Shaping an antibody Fv against a bacterial YdhG-like protein

The site on this bacterial YdhG-like domain-containing protein poses a problem of mixed chemistry. An acidic stretch lies beside aromatic and proline side chains, with a group of lysines and arginines further along. A binder must cover the nonpolar surface while compensating any polar group that it takes out of water. All structures here are predicted, and every outcome is computed from them rather than measured.

Target sequence: MRLAELKTKPTQVSVEAFLDSVEHPVRRADGKALREMMERVTGEPAAMWGPSIIGFGTYHYRYASGHEGDMCRIGFSPRAANLVLYVGGFPDYEALLAKLGKHKLSKACLYLNKLADVDLGVLEEITRKSYAATQDINECPVC

Starting Fv: VH: QVQLVQSGAEVKKPGASVKVSCKAFGYNFTEHHMHWVRQAPGQGLEWVGWISFSGSYMNYAQKFQGRVTMTRDTSISTAYMELSRLRSDDTAVYYCARTHLENGALVIWGQGTMVTVSS VL: DIQMTQSPSSVSASVGDRVTIACRASESVFESLNWYQQRPGKAPQLLIYAASNLHSGVPSRFSGSGSGTDFTLTINSLQPEDFATYYCQQNEFFQQTFGGGTKLEIK

Co-folded model of the target and the binder:
């Protein structure tokens, strides 16, 4: 099996169509805002990675087993009650989280109920530093 | 009254297809996803998938990928689930169910449609 | 996919008893765990959403607790109408999963 073919490339599903399909109007609006911010910060177009992940950038991984593939460098997934952000992996992450506002962490993923709960400037800085750091370390599993 | 009313029982031969309908009453049909859940005789509940409030997105359980198609017609407030290449183990009651917007739980259920697949 | 394991698969109890039913997820679903009651010949009905919140109209003898992977439904002072099958369901992810069910029978 060629490992590179698991989730090695973005799907052909339109990010715009996916975001328009998010059921909860607050998660839908916030998803659109997150997409705009992450595109601006990263300089990368948003793309679908699997059925619900909107990702930015691509990095290549290779495990010692010989398994390899591509992954988005950062991203997010709007859920029923939360926005899940695939960010982190940089030295002062905890300090920024302390200034962010209401959030939860699980398996190194960042969970927000809504963007109104957080300081958007801090979230933008988290995004910027996460993107800059992802080349060599990605500890947040695709949740 | 918020309610979901499903089409009547179906008897099919293996290899055929079935299309079950679910008509919505008493709420704004275009504000909610529609889920489908089935239950084989004497068995538990099995999630089949959902179709988005607009009808433009679907998410199906892995075991049904390639055999199920969910659609909706907003002009008559009706959702549909079509299952193809039927097998005897597809014999089940098929339910439509609507979410509660704030928590995603399945709060309104149709009465169920019995689909029997026999040779 | 997330596996949801219910235990026990069936339980016999008398009116007035306290019954607990467990649900375990193969990975964390946070609080996104719902409970449903299904009486024979009927569609399921929502009892509890988000682990511990009673749905409107559900009697206070029902309660839910837990988070992460381990959840419990408790019925205090069992009534005749409570003899039914109970299902847990996770809705944290787009791919949703039900537990196998727990049938509550009169002793």
């Amino acid at each position: 099996m060629r490992l590179a073919e698991l989730k090695t490339k973005p799907t052909q599903v339109s990010v715009e169509a996916f975001l328009d399909s998010v059921e909860h109007p607050v998660r839908r609006a916030d998803g659109k805002a997150l997409r705009e911010m992450m595109e601006r910060v990263t300089g990368e177009p948003a793309a679908m990675w699997g059925p619900s992940i909107i990702g930015f950038g691509t990095y290549h991984y290779r495990y010692a087993s010989g398994h390899e593939g591509d992954m988005c460098r950062i991203g997010f997934s709007p859920r029923a009650a939360n926005l899940v952000l695939y960010v982190g992996g940089f030295p002062d992450y905890e300090a920024l989280l302390a200034k962010l506002g209401k959030h939860k962490l699980s398996k190194a993923c960042l969970y927000l109920n809504k963007l109104a709960d957080v300081d958007l400037g801090v979230l933008e800085e988290i995004t910027r530093k996460s993107y800059a750091a992802t080349q060599d370390i990605n500890e947040c599993p695709v949740c | 009254q918020v309610q979901l009313v499903q089409s009547g029982a179906e008897v099919k031969k293996p290899g055929a297809s079935v299309k079950v309908s679910c008509k919505a009453f008493g709420y704004n049909f275009t504000e909610h996803h529609m889920h489908w859940v089935r239950q084989a005789p004497g068995q538990g509940l099995e999630w089949v998938g959902w179709i988005s409030f607009s009808g433009s997105y679907m998410n199906y359980a892995q075991k049904f990928q390639g055999r199920v198609t969910m659609t909706r017609d907003t002009s008559i407030s009706t959702a549909y689930m079509e299952l193809s290449r039927l097998r005897s183990d597809d014999t089940a009651v098929y339910y439509c169910a609507r979410t509660h917007l704030e928590n995603g739980a399945l709060v309104i259920w149709g009465q169920g449609t019995m689909v029997t697949v026999s040779s | 996919d997330i596996q949801m394991t219910q235990s026990p698969s069936s339980v016999s109890a008398s009116v007035g008893d306290r019954v607990t039913i467990a649900c375990r997820a193969s990975e964390s679903v946070f609080e996104s765990l719902n409970w449903y009651q299904q009486r024979p010949g009927k569609a399921p009905q929502l009892l509890i959403y988000a682990a511990s919140n009673l749905h409107s109209g559900v009697p206070s003898r029902f309660s839910g607790s837990g988070s992460g992977t381990d959840f419990t439904l408790t019925i205090n002072s069992l009534q005749p109408e409570d003899f039914a099958t109970y299902y847990c369901q996770q809705n944290e992810f787009f791919q949703q999963t039900f537990g196998g069910g727990t049938k509550l029978e009169i002793k």

HC and LC mark the binder's heavy and light chains, each numbered sequentially rather than by an antibody scheme. At the start, HC mainly faces the target's F18 to P25 stretch, while LC reaches target R79, K104 and Y111. Each candidate is compared with the parent, the best design so far.

1. The first candidate combines HC F53M/LC F94R. In the parent, HC F53 of CDR-H2 lies against target D20, S21 and E23, and LC F94 of CDR-L3 against target F18, S52 and R79. Predicted engagement of the target wanes sharply, and the parent is kept. The variant cannot be placed reliably on the target. Lost aromatic packing is a plausible cause, but the effects of the mutations cannot be separated.

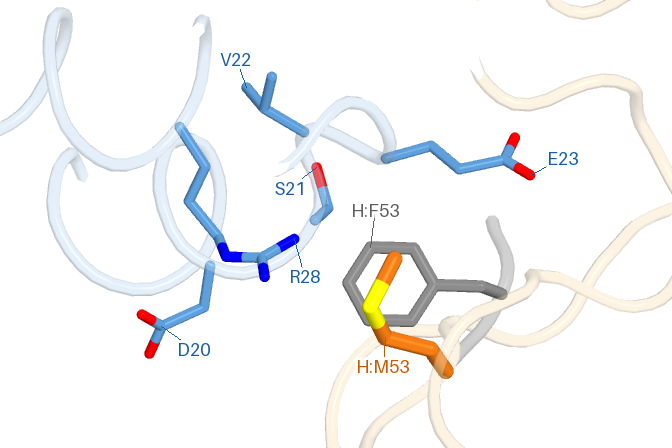
HC F53M is shown with the old side chain in gray, the new one in orange, and target D20, S21, V22, E23 and R28 in blue. Here and below, any dashes link polar atoms that lie close in one sampled model; the description keeps to bonds found in a majority of the models.

2. HC H32N/H33K changes adjacent histidines in CDR-H1. HC H32 only grazes target E23, whereas HC H33 rests against it and forms a hydrogen bond to it through the binder's backbone. Following these mutations, the Fv is predicted to bind far more weakly, so both are dropped. No dependable complex emerges. Although lysine complements glutamate in charge, the compact ring may fit better here; the pair leaves this untested.

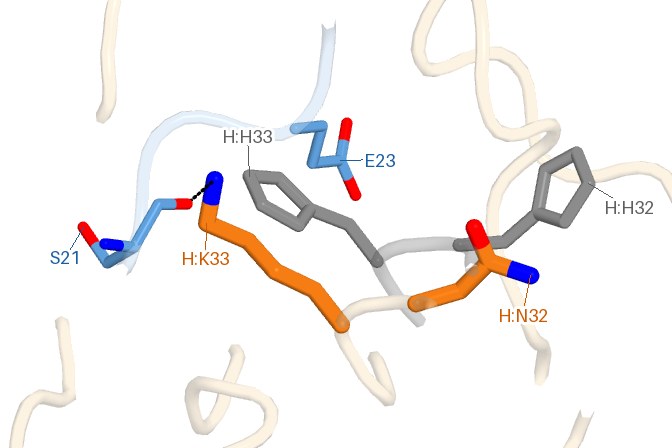
HC H32N/H33K is shown beside target S21 and E23.

3. LC E31D shortens a CDR-L1 side chain that forms a salt bridge with target K104. The variant shows better predicted binding and becomes the parent. In this model LC D31 has no stable target contact, but neighboring LC F30 gains contact with target K107. The shorter acid may let the loop settle more favorably, which suggests that an exposed salt bridge can be dispensable.

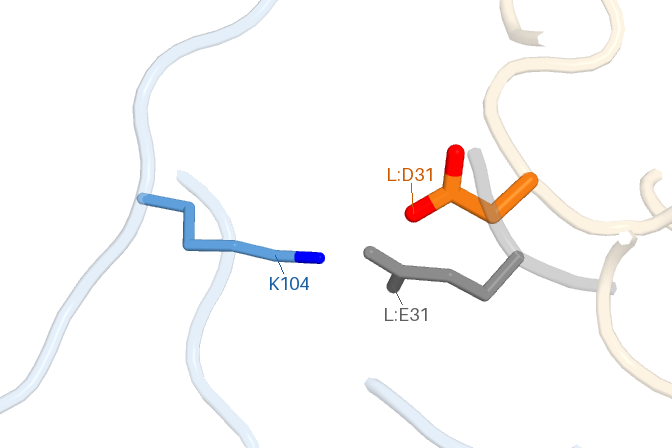
LC E31D is shown with target K104.

4. HC N103H places a ring at a CDR-H3 position that only brushes target A80. Modelled engagement wanes, and the asparagine stays. The histidine remains just as marginal to target A80, while LC F30 loses its contact with target K107. The local contacts do not explain the decline, so the effect may be indirect.

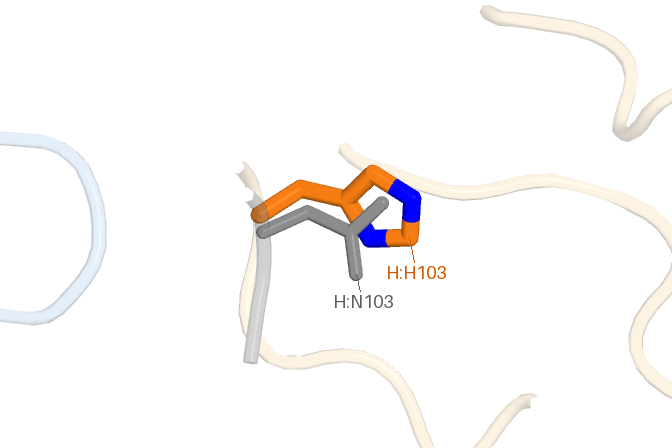
HC N103H is shown with no target residue near enough to draw.

5. HC Y57W/LC F93L alters an aromatic residue on each chain. HC Y57 of CDR-H2 sits against target F18 and S21, while LC F93 of CDR-L3 now only skims target R79. Following this pair, the Fv is expected to bind far more weakly, and the parent stands. The binding orientation becomes uncertain. Tryptophan may fit poorly where tyrosine sits, but the leucine could also be responsible.

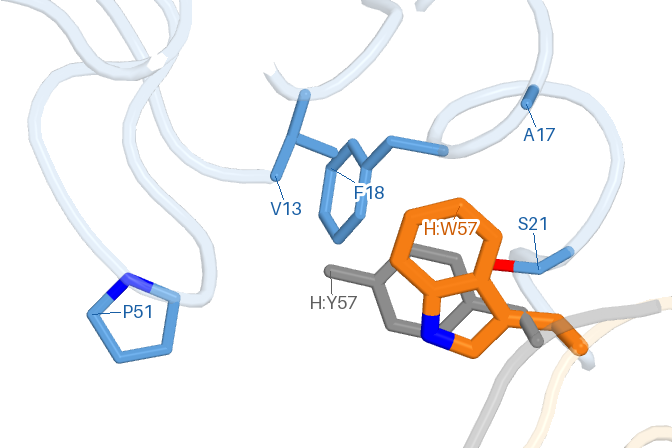
HC Y57W is shown among target V13, A17, F18, S21 and P51.

6. HC E102L replaces a CDR-H3 glutamate that touches and hydrogen-bonds to target H24 and forms a salt bridge with target R27. The variant shows much poorer predicted binding and is set aside. Its model is too uncertain to assign contacts. Leucine can neither accept a hydrogen bond nor pair with arginine, so the carboxylate is probably what this position contributes.

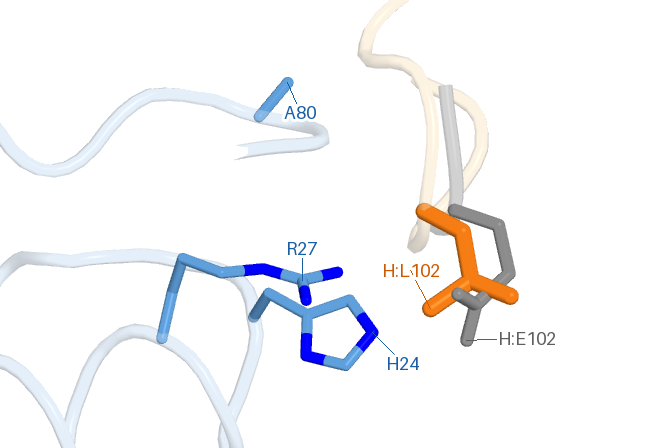
HC E102L is laid onto the parent's pose, with target H24, R27 and A80.

7. HC H33Y changes CDR-H1 at a single position. The parent's histidine retains its packing and backbone hydrogen bond with target E23, and also hydrogen-bonds to the backbone of target S21. Computed engagement falls steeply, and histidine is retained. No trustworthy bound arrangement is found. Together with the earlier lysine-containing pair, this suggests a need for histidine's size and polar geometry, which an aromatic ring alone does not supply.

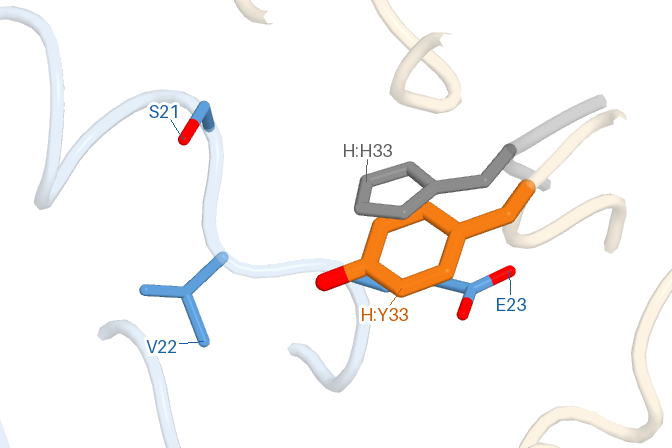
HC H33Y is laid onto the parent's pose, with target S21, V22 and E23.

8. HC N103V puts a branched, nonpolar side chain in place of the asparagine at the fringe of target A80. Following this mutation, the Fv is predicted to bind far more weakly, and the parent is unchanged. The variant has no reliable placement, and direct contacts offer little explanation. Since histidine also does worse here, asparagine may support the shape of CDR-H3.

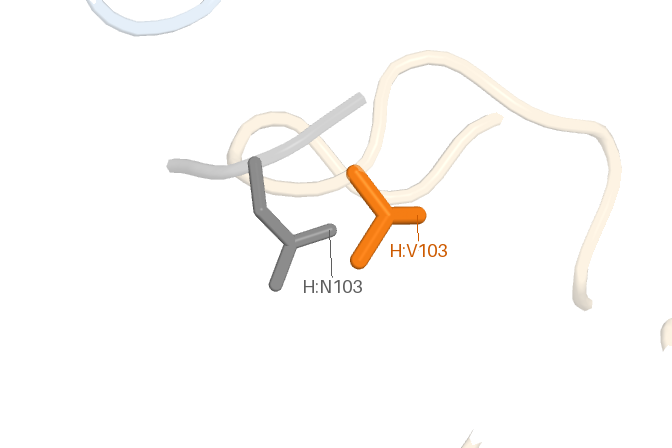
HC N103V is shown with no target residue within drawing range.

9. LC F94V shrinks the CDR-L3 side chain that lies against target F18 and S52. The variant shows far poorer computed binding and is discarded. Its contacts cannot be read with confidence. Valine is hydrophobic but lacks the ring's reach and flat face, so the position probably needs shape as well as nonpolar character. The earlier pair containing LC F94R is consistent with this reading.

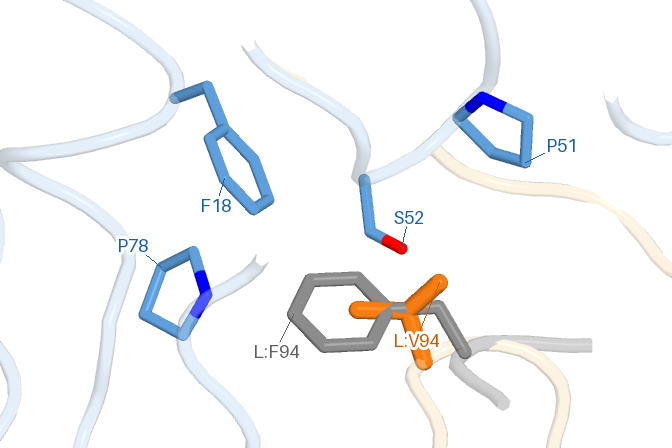
LC F94V is shown with target F18, P51, S52 and P78.

10. HC S54N/LC F30V changes a CDR-H2 serine with no lasting target contact and a CDR-L1 phenylalanine that leans on target K107 and Y111. Predicted engagement intensifies, and both mutations pass into the parent. HC N54 hydrogen-bonds to the backbone of target D20, while LC V30 keeps the contact with target Y111. HC F53 exchanges target R28 for V22, and LC E92 gains a hydrogen bond to target N82. Meanwhile, HC H33 loses its bond to target S21, and HC E102 its salt bridge with target R27. Asparagine's longer reach may account for the gain, though neither mutation is tested alone.

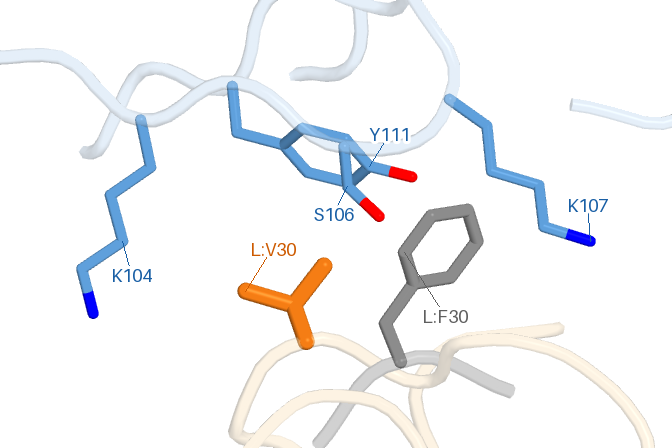
LC F30V is shown with target K104, S106, K107 and Y111.

11. HC L101H replaces a CDR-H3 leucine that spans target E23, H24 and P25. Following the mutation, the Fv is predicted to bind about as strongly as before, so the parent keeps leucine. Histidine still meets target E23 and H24 but misses P25. This partly polar surface appears to accept either side chain.

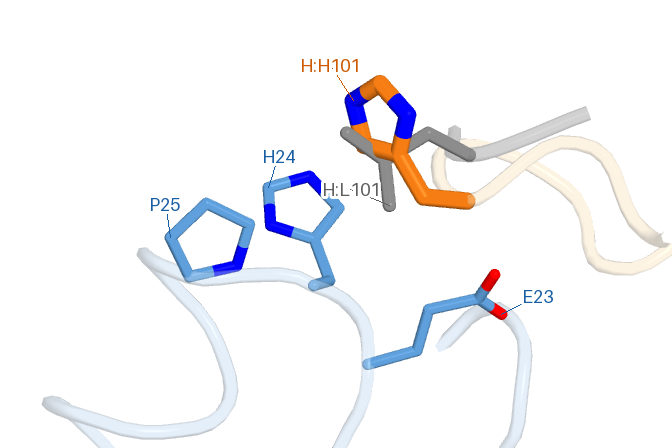
HC L101H is shown with target E23, H24 and P25.

12. HC Y57D removes a tyrosine that covers target F18 and S21 and, in this parent, hydrogen-bonds to the backbone of target P51. The variant shows much poorer modelled binding and is not carried forward. Aspartate reaches only target S21. Target P25, R79 and N82 lose contact with HC L101, LC F93 and LC E92 respectively, although HC F53 regains target R28 and HC E102 regains target R27. Tyrosine probably suits this position by combining a packing surface with a well-placed hydroxyl, a combination that neither aspartate nor tryptophan offers.

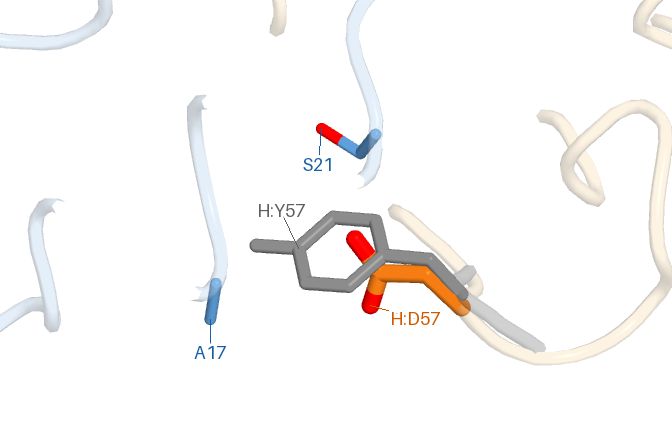
HC Y57D is shown with target A17 and S21, with the parent laid onto the variant's pose.

13. LC E92D shortens a CDR-L3 glutamate that forms a salt bridge with target R79, bonds to it through the binder's backbone, and hydrogen-bonds to target N82. Predicted engagement intensifies, and this candidate becomes the parent. Aspartate keeps the backbone bond, but now pairs with target K107 and both touches and hydrogen-bonds to target Y111. HC S52, HC F53 and LC F94 gain contact with target S21, R28 and P51 respectively, while LC F93 leaves target R79. The same charge on a shorter side chain apparently finds better-placed partners.

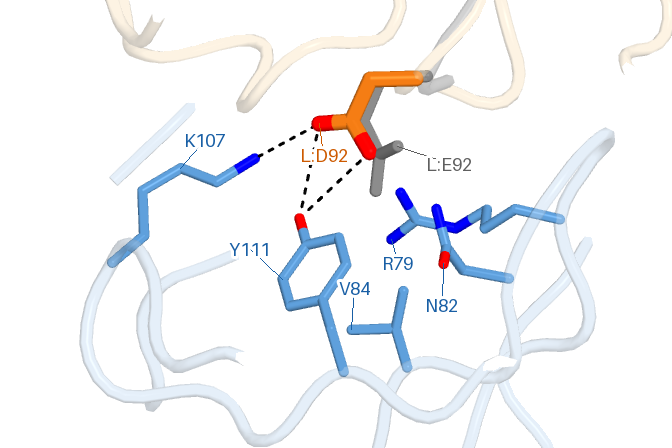
LC E92D is shown among target R79, N82, V84, K107 and Y111.

14. HC S56T adds a methyl group to a CDR-H2 serine in glancing contact with target A17 and S21. The variant shows essentially unchanged predicted binding, and serine stays. Threonine is equally peripheral, so the methyl probably neither fills a gap nor causes a clash.

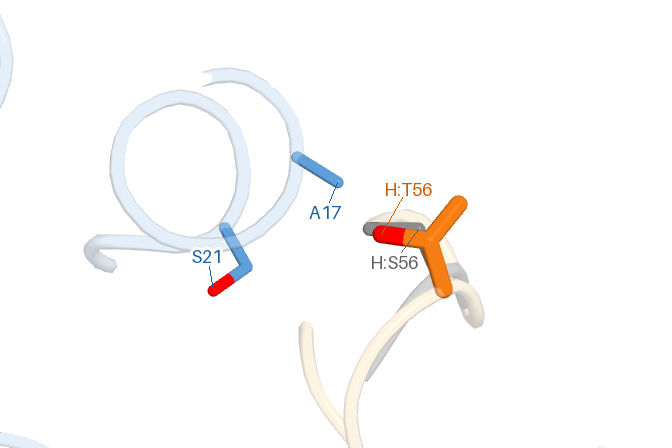
HC S56T is shown with target A17 and S21.

The best design overall is candidate 13, which carries HC S54N and LC F30V/E31D/E92D. It is predicted to bind far better than the starting Fv, and its interface is modelled with confidence.

Final Fv: VH: QVQLVQSGAEVKKPGASVKVSCKAFGYNFTEHHMHWVRQAPGQGLEWVGWISFNGSYMNYAQKFQGRVTMTRDTSISTAYMELSRLRSDDTAVYYCARTHLENGALVIWGQGTMVTVSS VL: DIQMTQSPSSVSASVGDRVTIACRASESVVDSLNWYQQRPGKAPQLLIYAASNLHSGVPSRFSGSGSGTDFTLTINSLQPEDFATYYCQQNDFFQQTFGGGTKLEIK

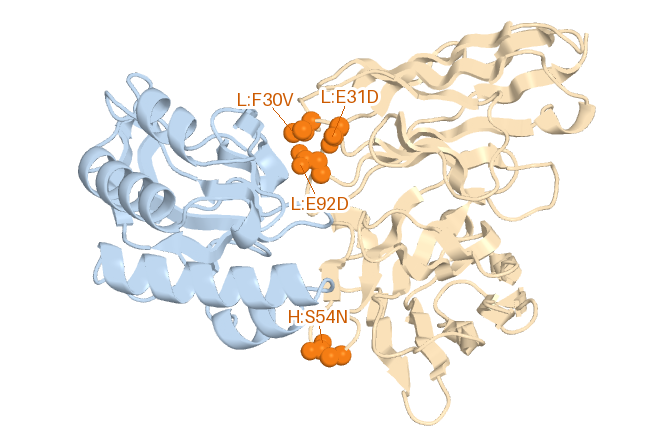
The whole final complex is shown with the target in pale blue, the binder in pale orange, and side chains that differ from the start as orange spheres.

For this target, the predictions favor aromatic side chains around target F18, S21 and P51, with tyrosine at HC 57 and phenylalanine at LC 94. HC F53 extends this packing along target D20 to E23, although its importance is not isolated. The neighboring polar groups are met by HC N54 at the backbone of target D20, HC H33 and T99 at target E23, and HC E102 at target H24. HC 101 accepts leucine or histidine, and HC 56 serine or threonine.

On the basic side of the site, the predictions favor short acids. LC D92 pairs with target K107, and in the final model LC D31 forms the salt bridge with target K104 that it lacks when first introduced. Valine at LC 30 suffices against target Y111, at least alongside HC N54. The predictions weigh against shrinking the rings at HC 57 and LC 94, enlarging HC H33, making HC E102 nonpolar, or replacing HC N103 merely because it has little contact with the target.